Designing a minibinder for a FliN-like domain

The target is the flagellar motor switch protein FliN-like C-terminal domain-containing protein from Paenibacillaceae, possibly just one domain of it.

Target sequence: MLKNSGAPELKVEVIEGDVIWLEHTVADVVRGGDVTIGPGCRIGLVEYRGTFQQDKQSDIAESRNVG

Starting binder: GALAFALDALGTTLTLYLPPDDDPGADAVPLPVPVPSGIDPKDPAFRRVIIRRAIRAARRQGLRVSRRRIRRTASRAVDIHVRRGLFPPPSAAN

Predicted complex (target, then binder):
């Protein structure tokens, strides 16, 4: 009954890909080409080669264009 | 709700990140799903094929995640792609 929405955060150590989309996710490292970080995310490091978008309700400790 | 997915540059593999049902504290596990070629992502058939392939991939991988969770995650990923144009257009280049 308690978990209809706002389920526990998704935890992933590393996410790698070319196009990445995250919501309500905790990750240590995200590496991609085009990276979209939605609400509720807490990310240690984002490395991107193309575009990078961040929701204001997210927390990213460090981001870096490596393209 | 929580959602994480990735797509390769060629648009051939959609990787969904899914938490195991039997270990809620564990990190989510990647589930690579082949993207159908030749179907417009806006066509409802595209979503249907992605969901079927995701369920099959989870079964082959021995991933303990319910079919309902797989369907929901895959559908959300497809919905976002359709809205944002993330998948390449079908086979016009061939």
């Amino acid at each position: 009954m308690l978990k209809n929405s706002g389920a526990p955060e998704l935890k992933v150590e590393v996410i790698e890909g070319d196009v990445i989309w995250l919501e309500h996710t905790v990750a240590d490292v995200v590496r991609g080409g085009d990276v979209t970080i939605g609400p509720g995310c807490r990310i240690g490091l984002v490395e991107y080669r193309g575009t990078f978008q961040q929701d204001k309700q997210s927390d990213i400790a460090e981001s870096r264009n490596v393209g | 709700g929580a959602l994480a997915f990735a797509l390769d540059a060629l648009g051939t593999t959609l990787t969904l990140y899914l938490p195991p049902d039997d270990d809620p504290g564990a990190d989510a596990v990647p589930l690579p799903v082949p993207v159908p070629s030749g179907i417009d992502p806006k066509d409802p058939a595209f979503r249907r094929v992605i969901i079927r392939r995701a369920i099959r991939a989870a079964r082959r991988q021995g991933l303990r995640v319910s079919r309902r969770r797989i369907r929901r995650t895959a559908s959300r990923a497809v919905d976002i792609h359709v809205r944002r144009g993330l998948f390449p257009p079908p086979s016009a280049a061939n």

All structures and binding changes here are computed predictions, not experimental observations.

Problem 1. The baseline, meaning the best binder so far, is initially the starting design. Its Tyr17 rests against target Val12 and Ile15, while its Ala28 touches target Leu10 and forms a backbone hydrogen bond with Lys11. What do the swaps p.Tyr17Phe and p.Ala28Leu do?

Solution. The pair is predicted to impair binding. Leu28 adds contact with target Lys11 and Val12, but Phe17 loses Val12. The larger leucine may displace its neighbors.

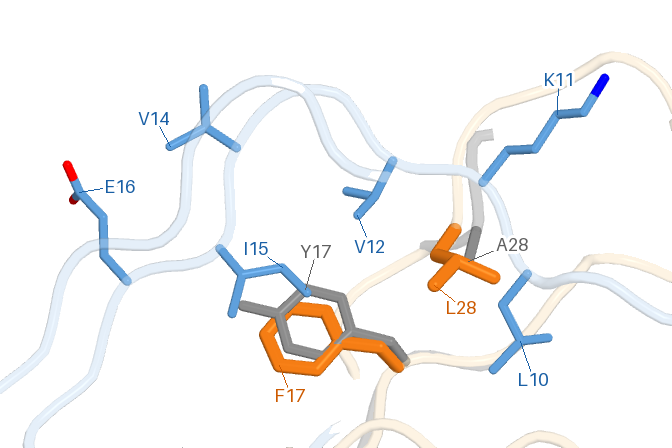
Swaps p.Tyr17Phe and p.Ala28Leu near target Leu10, Lys11, Val12 and Ile15, with old side chains gray, new ones orange and target residues blue. Only one of the repeated predictions is pictured each time, with dashes for its possible hydrogen bonds; only those that persist from model to model count as bonds in the text.

Problem 2. Binder Ala4, in the first strand, grazes target Leu10, Ile15, Trp21, Leu22 and Thr25. How does p.Ala4Thr fare with p.Ala28Ser, beside target Leu10?

Solution. The calculation strongly disfavors them. Thr4 meets target Ile15 and Leu22 and hydrogen-bonds to Thr25, but binder Leu3 loses its own bond to Thr25, and Ser28 leaves Leu10. New polar bonds apparently cannot repay the disturbance.

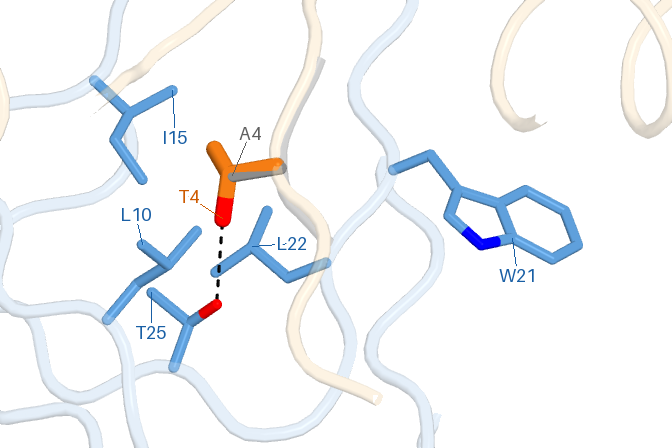
Swap p.Ala4Thr with target Ile15, Leu22 and Thr25.

Problem 3. Binder Phe5 lies against target Trp21, and their backbones are hydrogen-bonded. What follows from p.Phe5Met?

Solution. Predicted binding is about the same, so the baseline stays. Met5 keeps both interactions, suggesting that a flexible nonpolar chain can replace the ring.

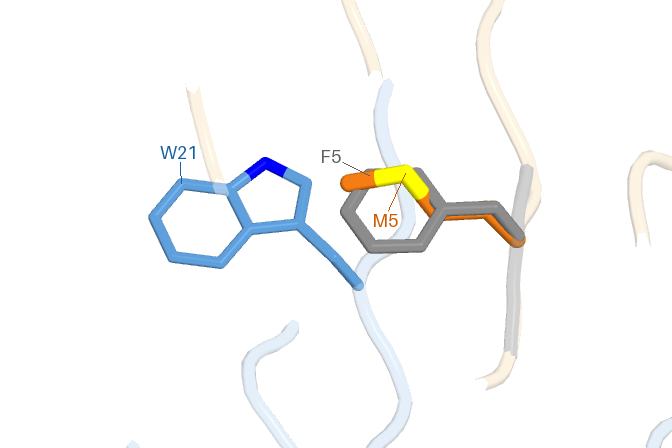
Swap p.Phe5Met with target Trp21.

Problem 4. What happens with p.Ala28Ile alone, in the binder loop touching target Leu10 and Lys11?

Solution. The binder is predicted to bind far more weakly, with no reliable placement. Isoleucine branches close to the backbone and may crowd the hydrogen bond to target Lys11.

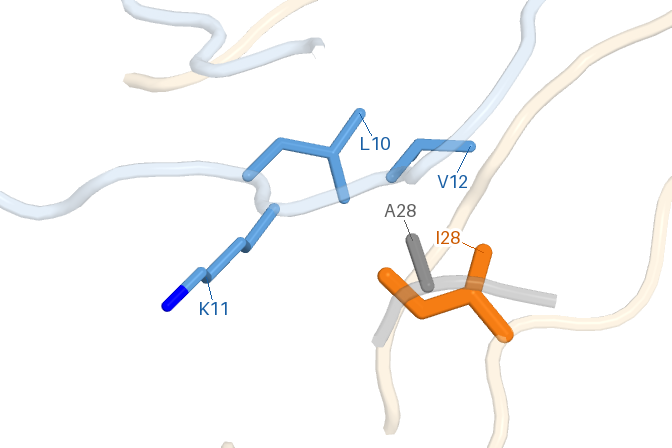
Swap p.Ala28Ile with target Leu10, Lys11 and Val12.

Problem 5. Gly1, at the binder's tip, only brushes target Glu23 and His24. Does p.Gly1Asp matter?

Solution. The calculation is essentially indifferent. Asp1 also skims target Pro8 but forms no firm contact, so its charge probably stays in solvent.

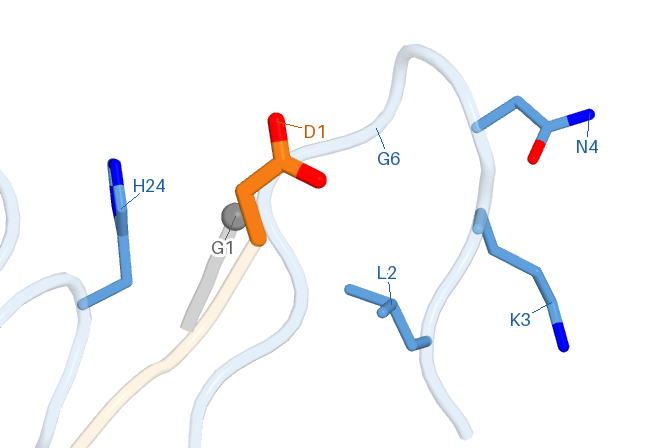
Swap p.Gly1Asp with target Lys3, Asn4 and His24.

Problem 6. Binder Ile80, in the second helix, leans on target Trp21, and binder Ala28 on target Leu10. What comes of p.Ala28Trp with p.Ile80Glu?

Solution. They are predicted to destabilize the complex greatly, leaving its arrangement uncertain. Either bulk at position 28 or charge against the tryptophan could be responsible.

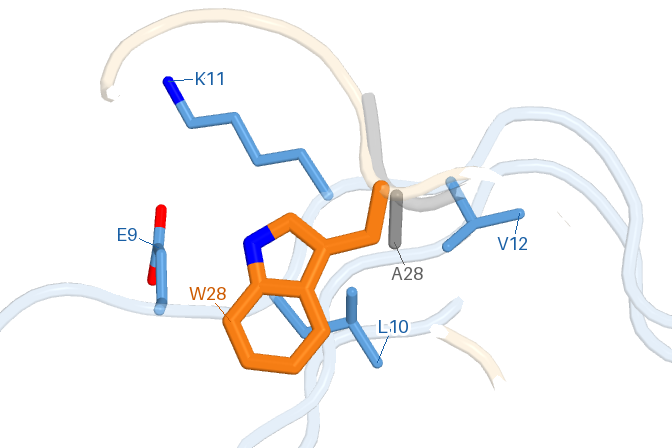
Swap p.Ala28Trp with target Glu9, Leu10, Lys11 and Val12.

Problem 7. Binder Leu3 touches target Glu23 and makes backbone bonds to it and Thr25. Binder Leu86, in a loop, contacts target Val19. What about p.Leu3Asn with p.Leu86Ile?

Solution. Little changes in predicted binding. Asn3 loses the Thr25 bond but keeps its hold on Glu23, and Ile86 still reaches Val19. Position 3 may matter mainly through its backbone.

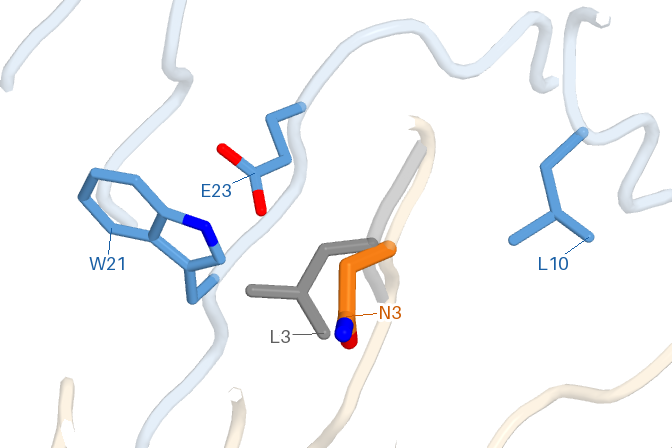
Swap p.Leu3Asn with target Leu10, Trp21 and Glu23.

Problem 8. Binder Ala4 lightly touches several target residues, including Ile15 and Leu22. What does p.Ala4Tyr do?

Solution. This swap is predicted to impair binding severely, and no dependable complex emerges. Together with the threonine round, it suggests little spare room here.

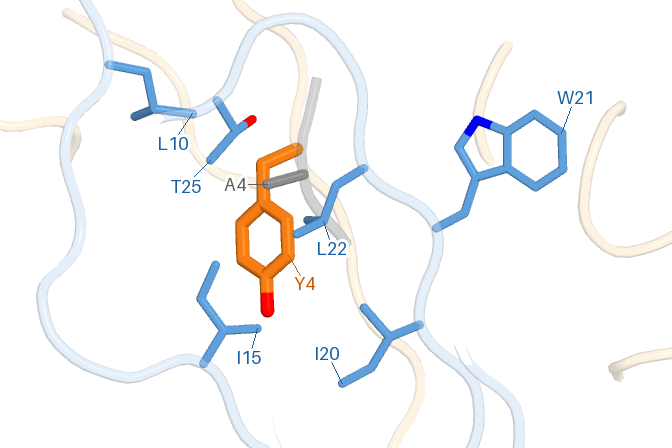
Swap p.Ala4Tyr with target Leu10, Ile15, Leu22 and Thr25.

Problem 9. Binder Ala6, in the first strand, skims target Glu16, Gly17, Val19 and Ile20. Binder Pro19, in a loop, contacts target Leu10. How do p.Ala6Trp and p.Pro19Arg fare?

Solution. The binder is predicted to bind more tightly, and both swaps enter the baseline. Trp6 covers target Gly17 and Ile20 and hydrogen-bonds to the Glu16 backbone, while Arg19 lies against Pro8. Binder Leu7 loses a backbone bond to target Asp18. Glycine's lack of a side chain plausibly leaves room for a ring, though either swap could supply the gain.

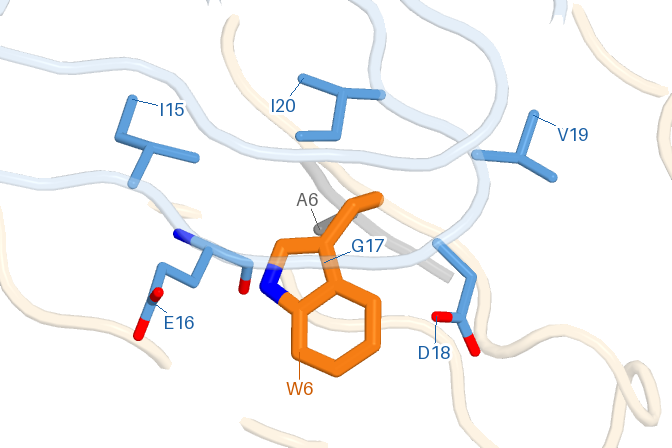
Swap p.Ala6Trp with target Glu16, Gly17 and Ile20.

Problem 10. Binder Leu3 and Phe5 pair with target Glu23 and Trp21, respectively. What results from p.Leu3Arg and p.Phe5Val?

Solution. The calculation heavily disfavors the combination and cannot place the binder reliably. Valine may be too short to cover the tryptophan, but arginine could share the blame.

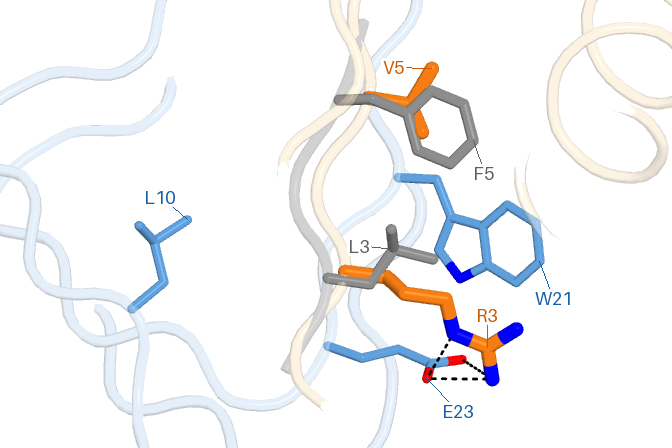
Swaps p.Leu3Arg and p.Phe5Val with target Leu10, Trp21 and Glu23.

Problem 11. Binder Leu3 sits on target Glu23, and binder Trp6 spans target Glu16, Gly17 and Ile20. What do p.Leu3Val and p.Trp6Phe change?

Solution. Predicted binding holds roughly level, and neither is kept. Val3 preserves the leucine's contacts. Phe6 covers the same patch without the hydrogen bond, so ring packing probably matters more than that bond.

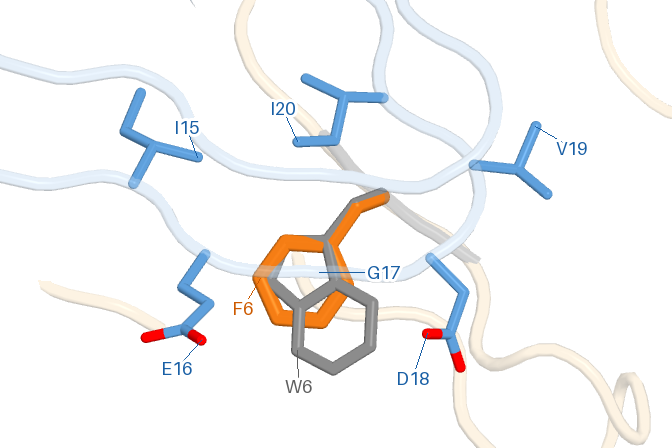
Swap p.Trp6Phe with target Glu16, Gly17 and Ile20.

Problem 12. Binder Leu7 makes a backbone bond with target Val19, as binder Ala28 does with target Lys11. How are p.Leu7Phe and p.Ala28Asn received?

Solution. Much weaker binding is predicted. Both bonds survive and Asn28 adds target Val12, while binder Asp27 loses target Lys11. Crowding is possible, but these contacts hardly explain so large a drop.

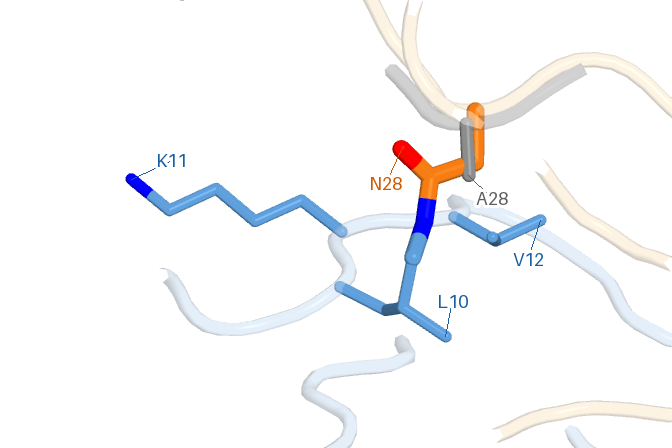
Swap p.Ala28Asn with target Leu10, Lys11 and Val12.

Problem 13. Binder Ala2 touches target Leu10 and His24, next to binder Leu3 on target Glu23. What is the effect of p.Ala2Ser with p.Leu3Ile?

Solution. The pair is predicted to destabilize the complex. Ile3 retains the existing contacts, and Ser2 hydrogen-bonds to the backbones of target Pro8 and His24. However, packing on His24 disappears, as does that of binder Ala28 on Leu10, perhaps outweighing the new bonds.

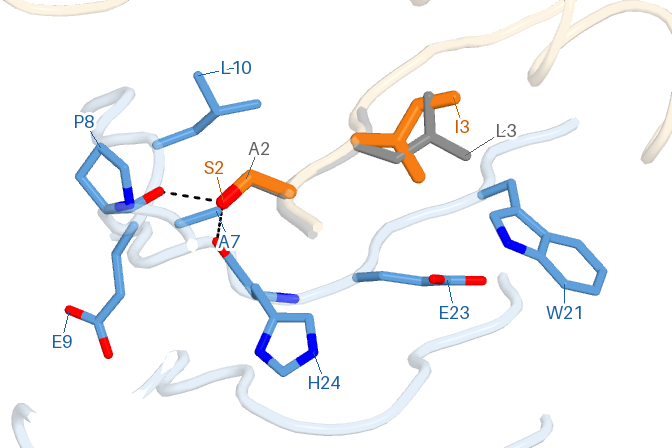
Swaps p.Ala2Ser and p.Leu3Ile with target Pro8, Leu10, Glu23 and His24.

Problem 14. Binder Gly1 grazes target Glu23 and His24, and binder Asp43, in a loop, has no lasting target contact. What do p.Gly1Ser and p.Asp43Ser bring?

Solution. They are predicted to improve binding, and both join the baseline. Ser1 adds just a faint touch on target Ala7, and Ser43 stays clear, so the contacts leave the gain unexplained.

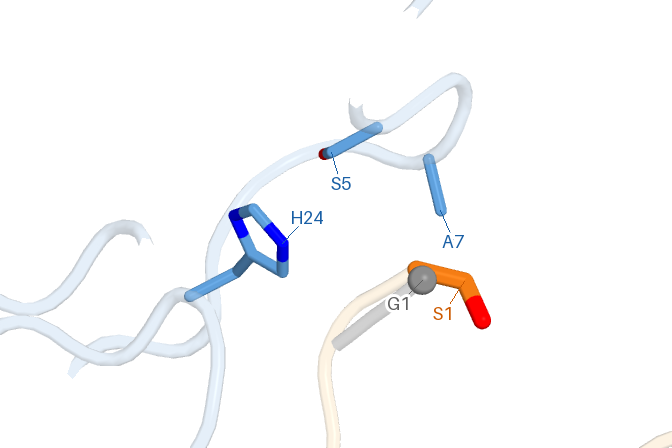
Swap p.Gly1Ser with target Ser5, Ala7 and His24.

Problem 15. Binder Phe5 and the helix residue Arg84 both press on target Trp21. What happens with p.Phe5Tyr and p.Arg84Leu?

Solution. The calculation sharply disfavors them, yielding no trustworthy arrangement. An added hydroxyl or the loss of arginine's long, charged chain might upset the packing around the tryptophan.

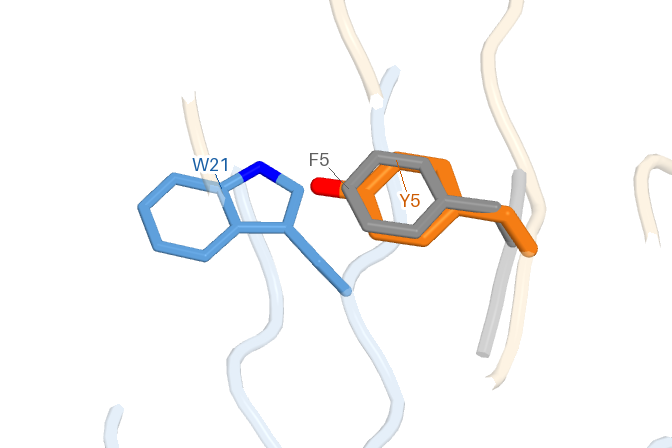
Swap p.Phe5Tyr with target Trp21.

Problem 16. Binder Asp8, in a loop, brushes target Asp18, while binder Ile80 contacts target Trp21. What about p.Asp8Ser with p.Ile80Thr?

Solution. The binder is predicted to bind much more weakly and has no well-defined position. As with glutamate earlier, a polar residue at 80 may cover the tryptophan poorly, though neither was tested alone.

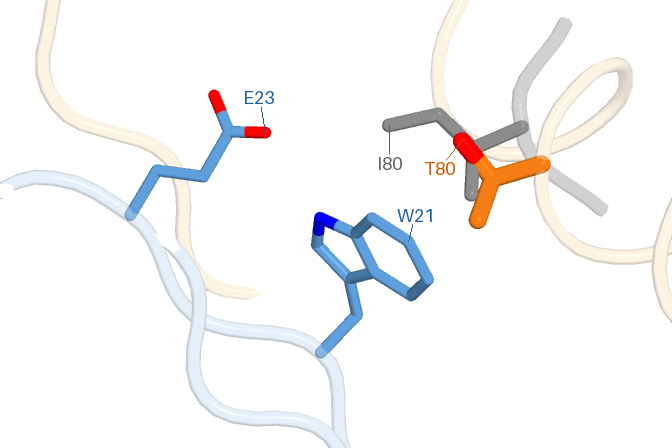
Swap p.Ile80Thr with target Trp21 and Glu23.

Problem 17. Binder Phe5 rests on target Trp21, and binder Arg19 on target Pro8. How do p.Phe5His and p.Arg19Ile compare with the baseline?

Solution. A large loss of binding is predicted. His5 keeps the Trp21 contacts, Ile19 shifts to target Leu10, and binder Leu3 loses its bond to target Thr25. Histidine may be too polar, or removing arginine's charge may hurt beside this acidic target.

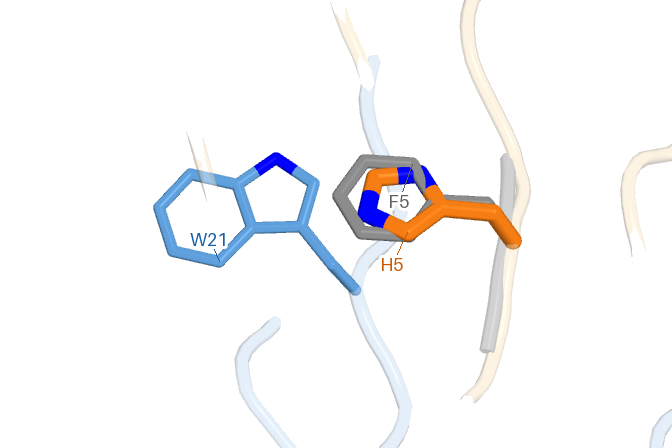
Swap p.Phe5His with target Trp21.

Problem 18. Binder His81, in the second helix, only just reaches target Val19. What does p.His81Asn do?

Solution. The swap is predicted to stabilize the complex and enters the baseline. Asn81 has no persistent target contact, so the reason is unclear; a smaller residue may let its neighbors settle.

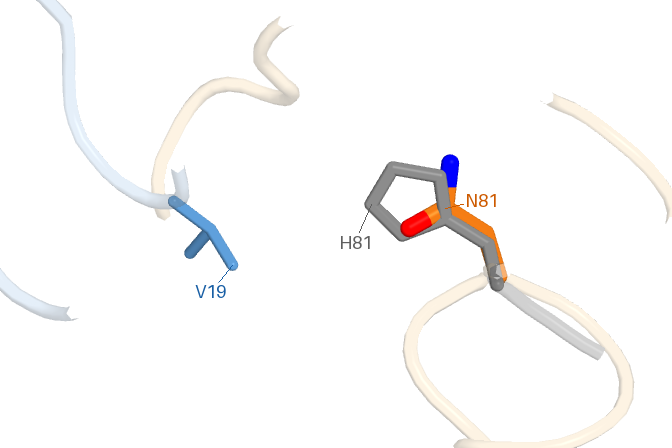
Swap p.His81Asn with target Val19.

Problem 19. Binder Tyr17, in the second strand, covers target Val12 and Ile15, and binder Arg84 meets target Trp21. What follows from p.Tyr17Leu and p.Arg84Lys?

Solution. Predicted binding is largely unchanged, so the baseline stands. Leu17 contacts target Leu10 and Val12, binder Trp6 picks up Ile15, and Lys84 stays on Trp21. Similar chemistry seems to preserve both patches.

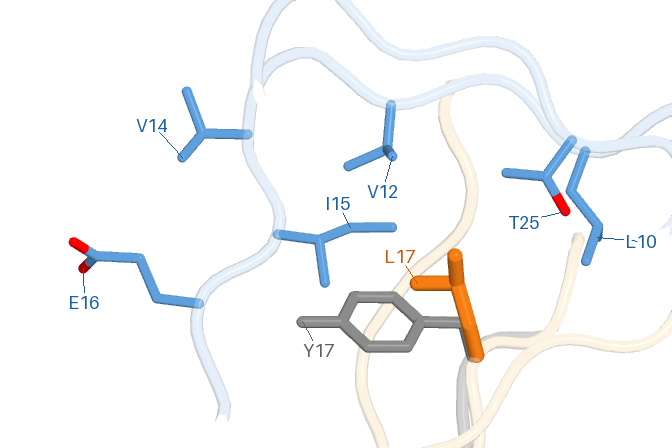
Swap p.Tyr17Leu with target Leu10, Val12 and Ile15.

The best design carries p.Gly1Ser, p.Ala6Trp, p.Pro19Arg, p.Asp43Ser and p.His81Asn. It is predicted to bind far more tightly than the starting binder, with a confidently modelled interface.

Final binder: SALAFWLDALGTTLTLYLRPDDDPGADAVPLPVPVPSGIDPKSPAFRRVIIRRAIRAARRQGLRVSRRRIRRTASRAVDINVRRGLFPPPSAAN

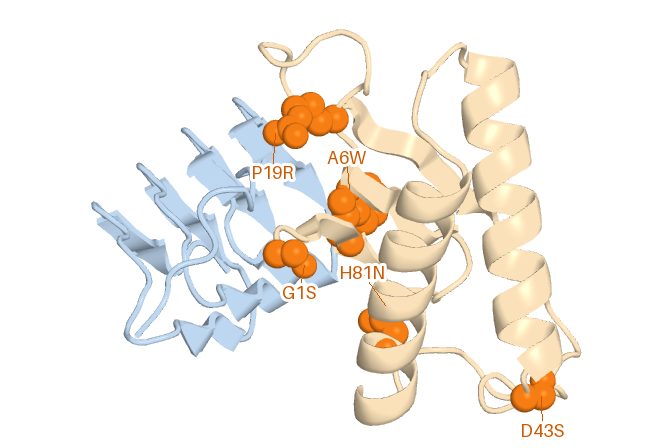
The whole final complex, with the target pale blue, the binder pale orange and side chains differing from the start as orange spheres.

The predictions favor a binder strand whose residues 3, 5 and 7 pair through the backbone with target Glu23, Trp21 and Val19. Position 3 accepts several side chains, while position 6 suits an aromatic ring over target Gly17 and Ile20. Target Trp21 appears to want phenylalanine or methionine at binder position 5, nonpolar isoleucine at 80 and a long basic residue at 84.

Around this core, the favored design keeps a salt bridge from binder Arg76 to target Glu23, a large hydrophobic residue at 17 against target Val12, and Arg19 beside target Pro8 and Glu9. Alanine is favored at binder positions 2, 4 and 28. The calculations argue most directly against tyrosine at 4 and isoleucine at 28, and, from paired swaps only, against polar replacements at 5 and 80. Extra contacts alone do not guarantee tighter predicted binding.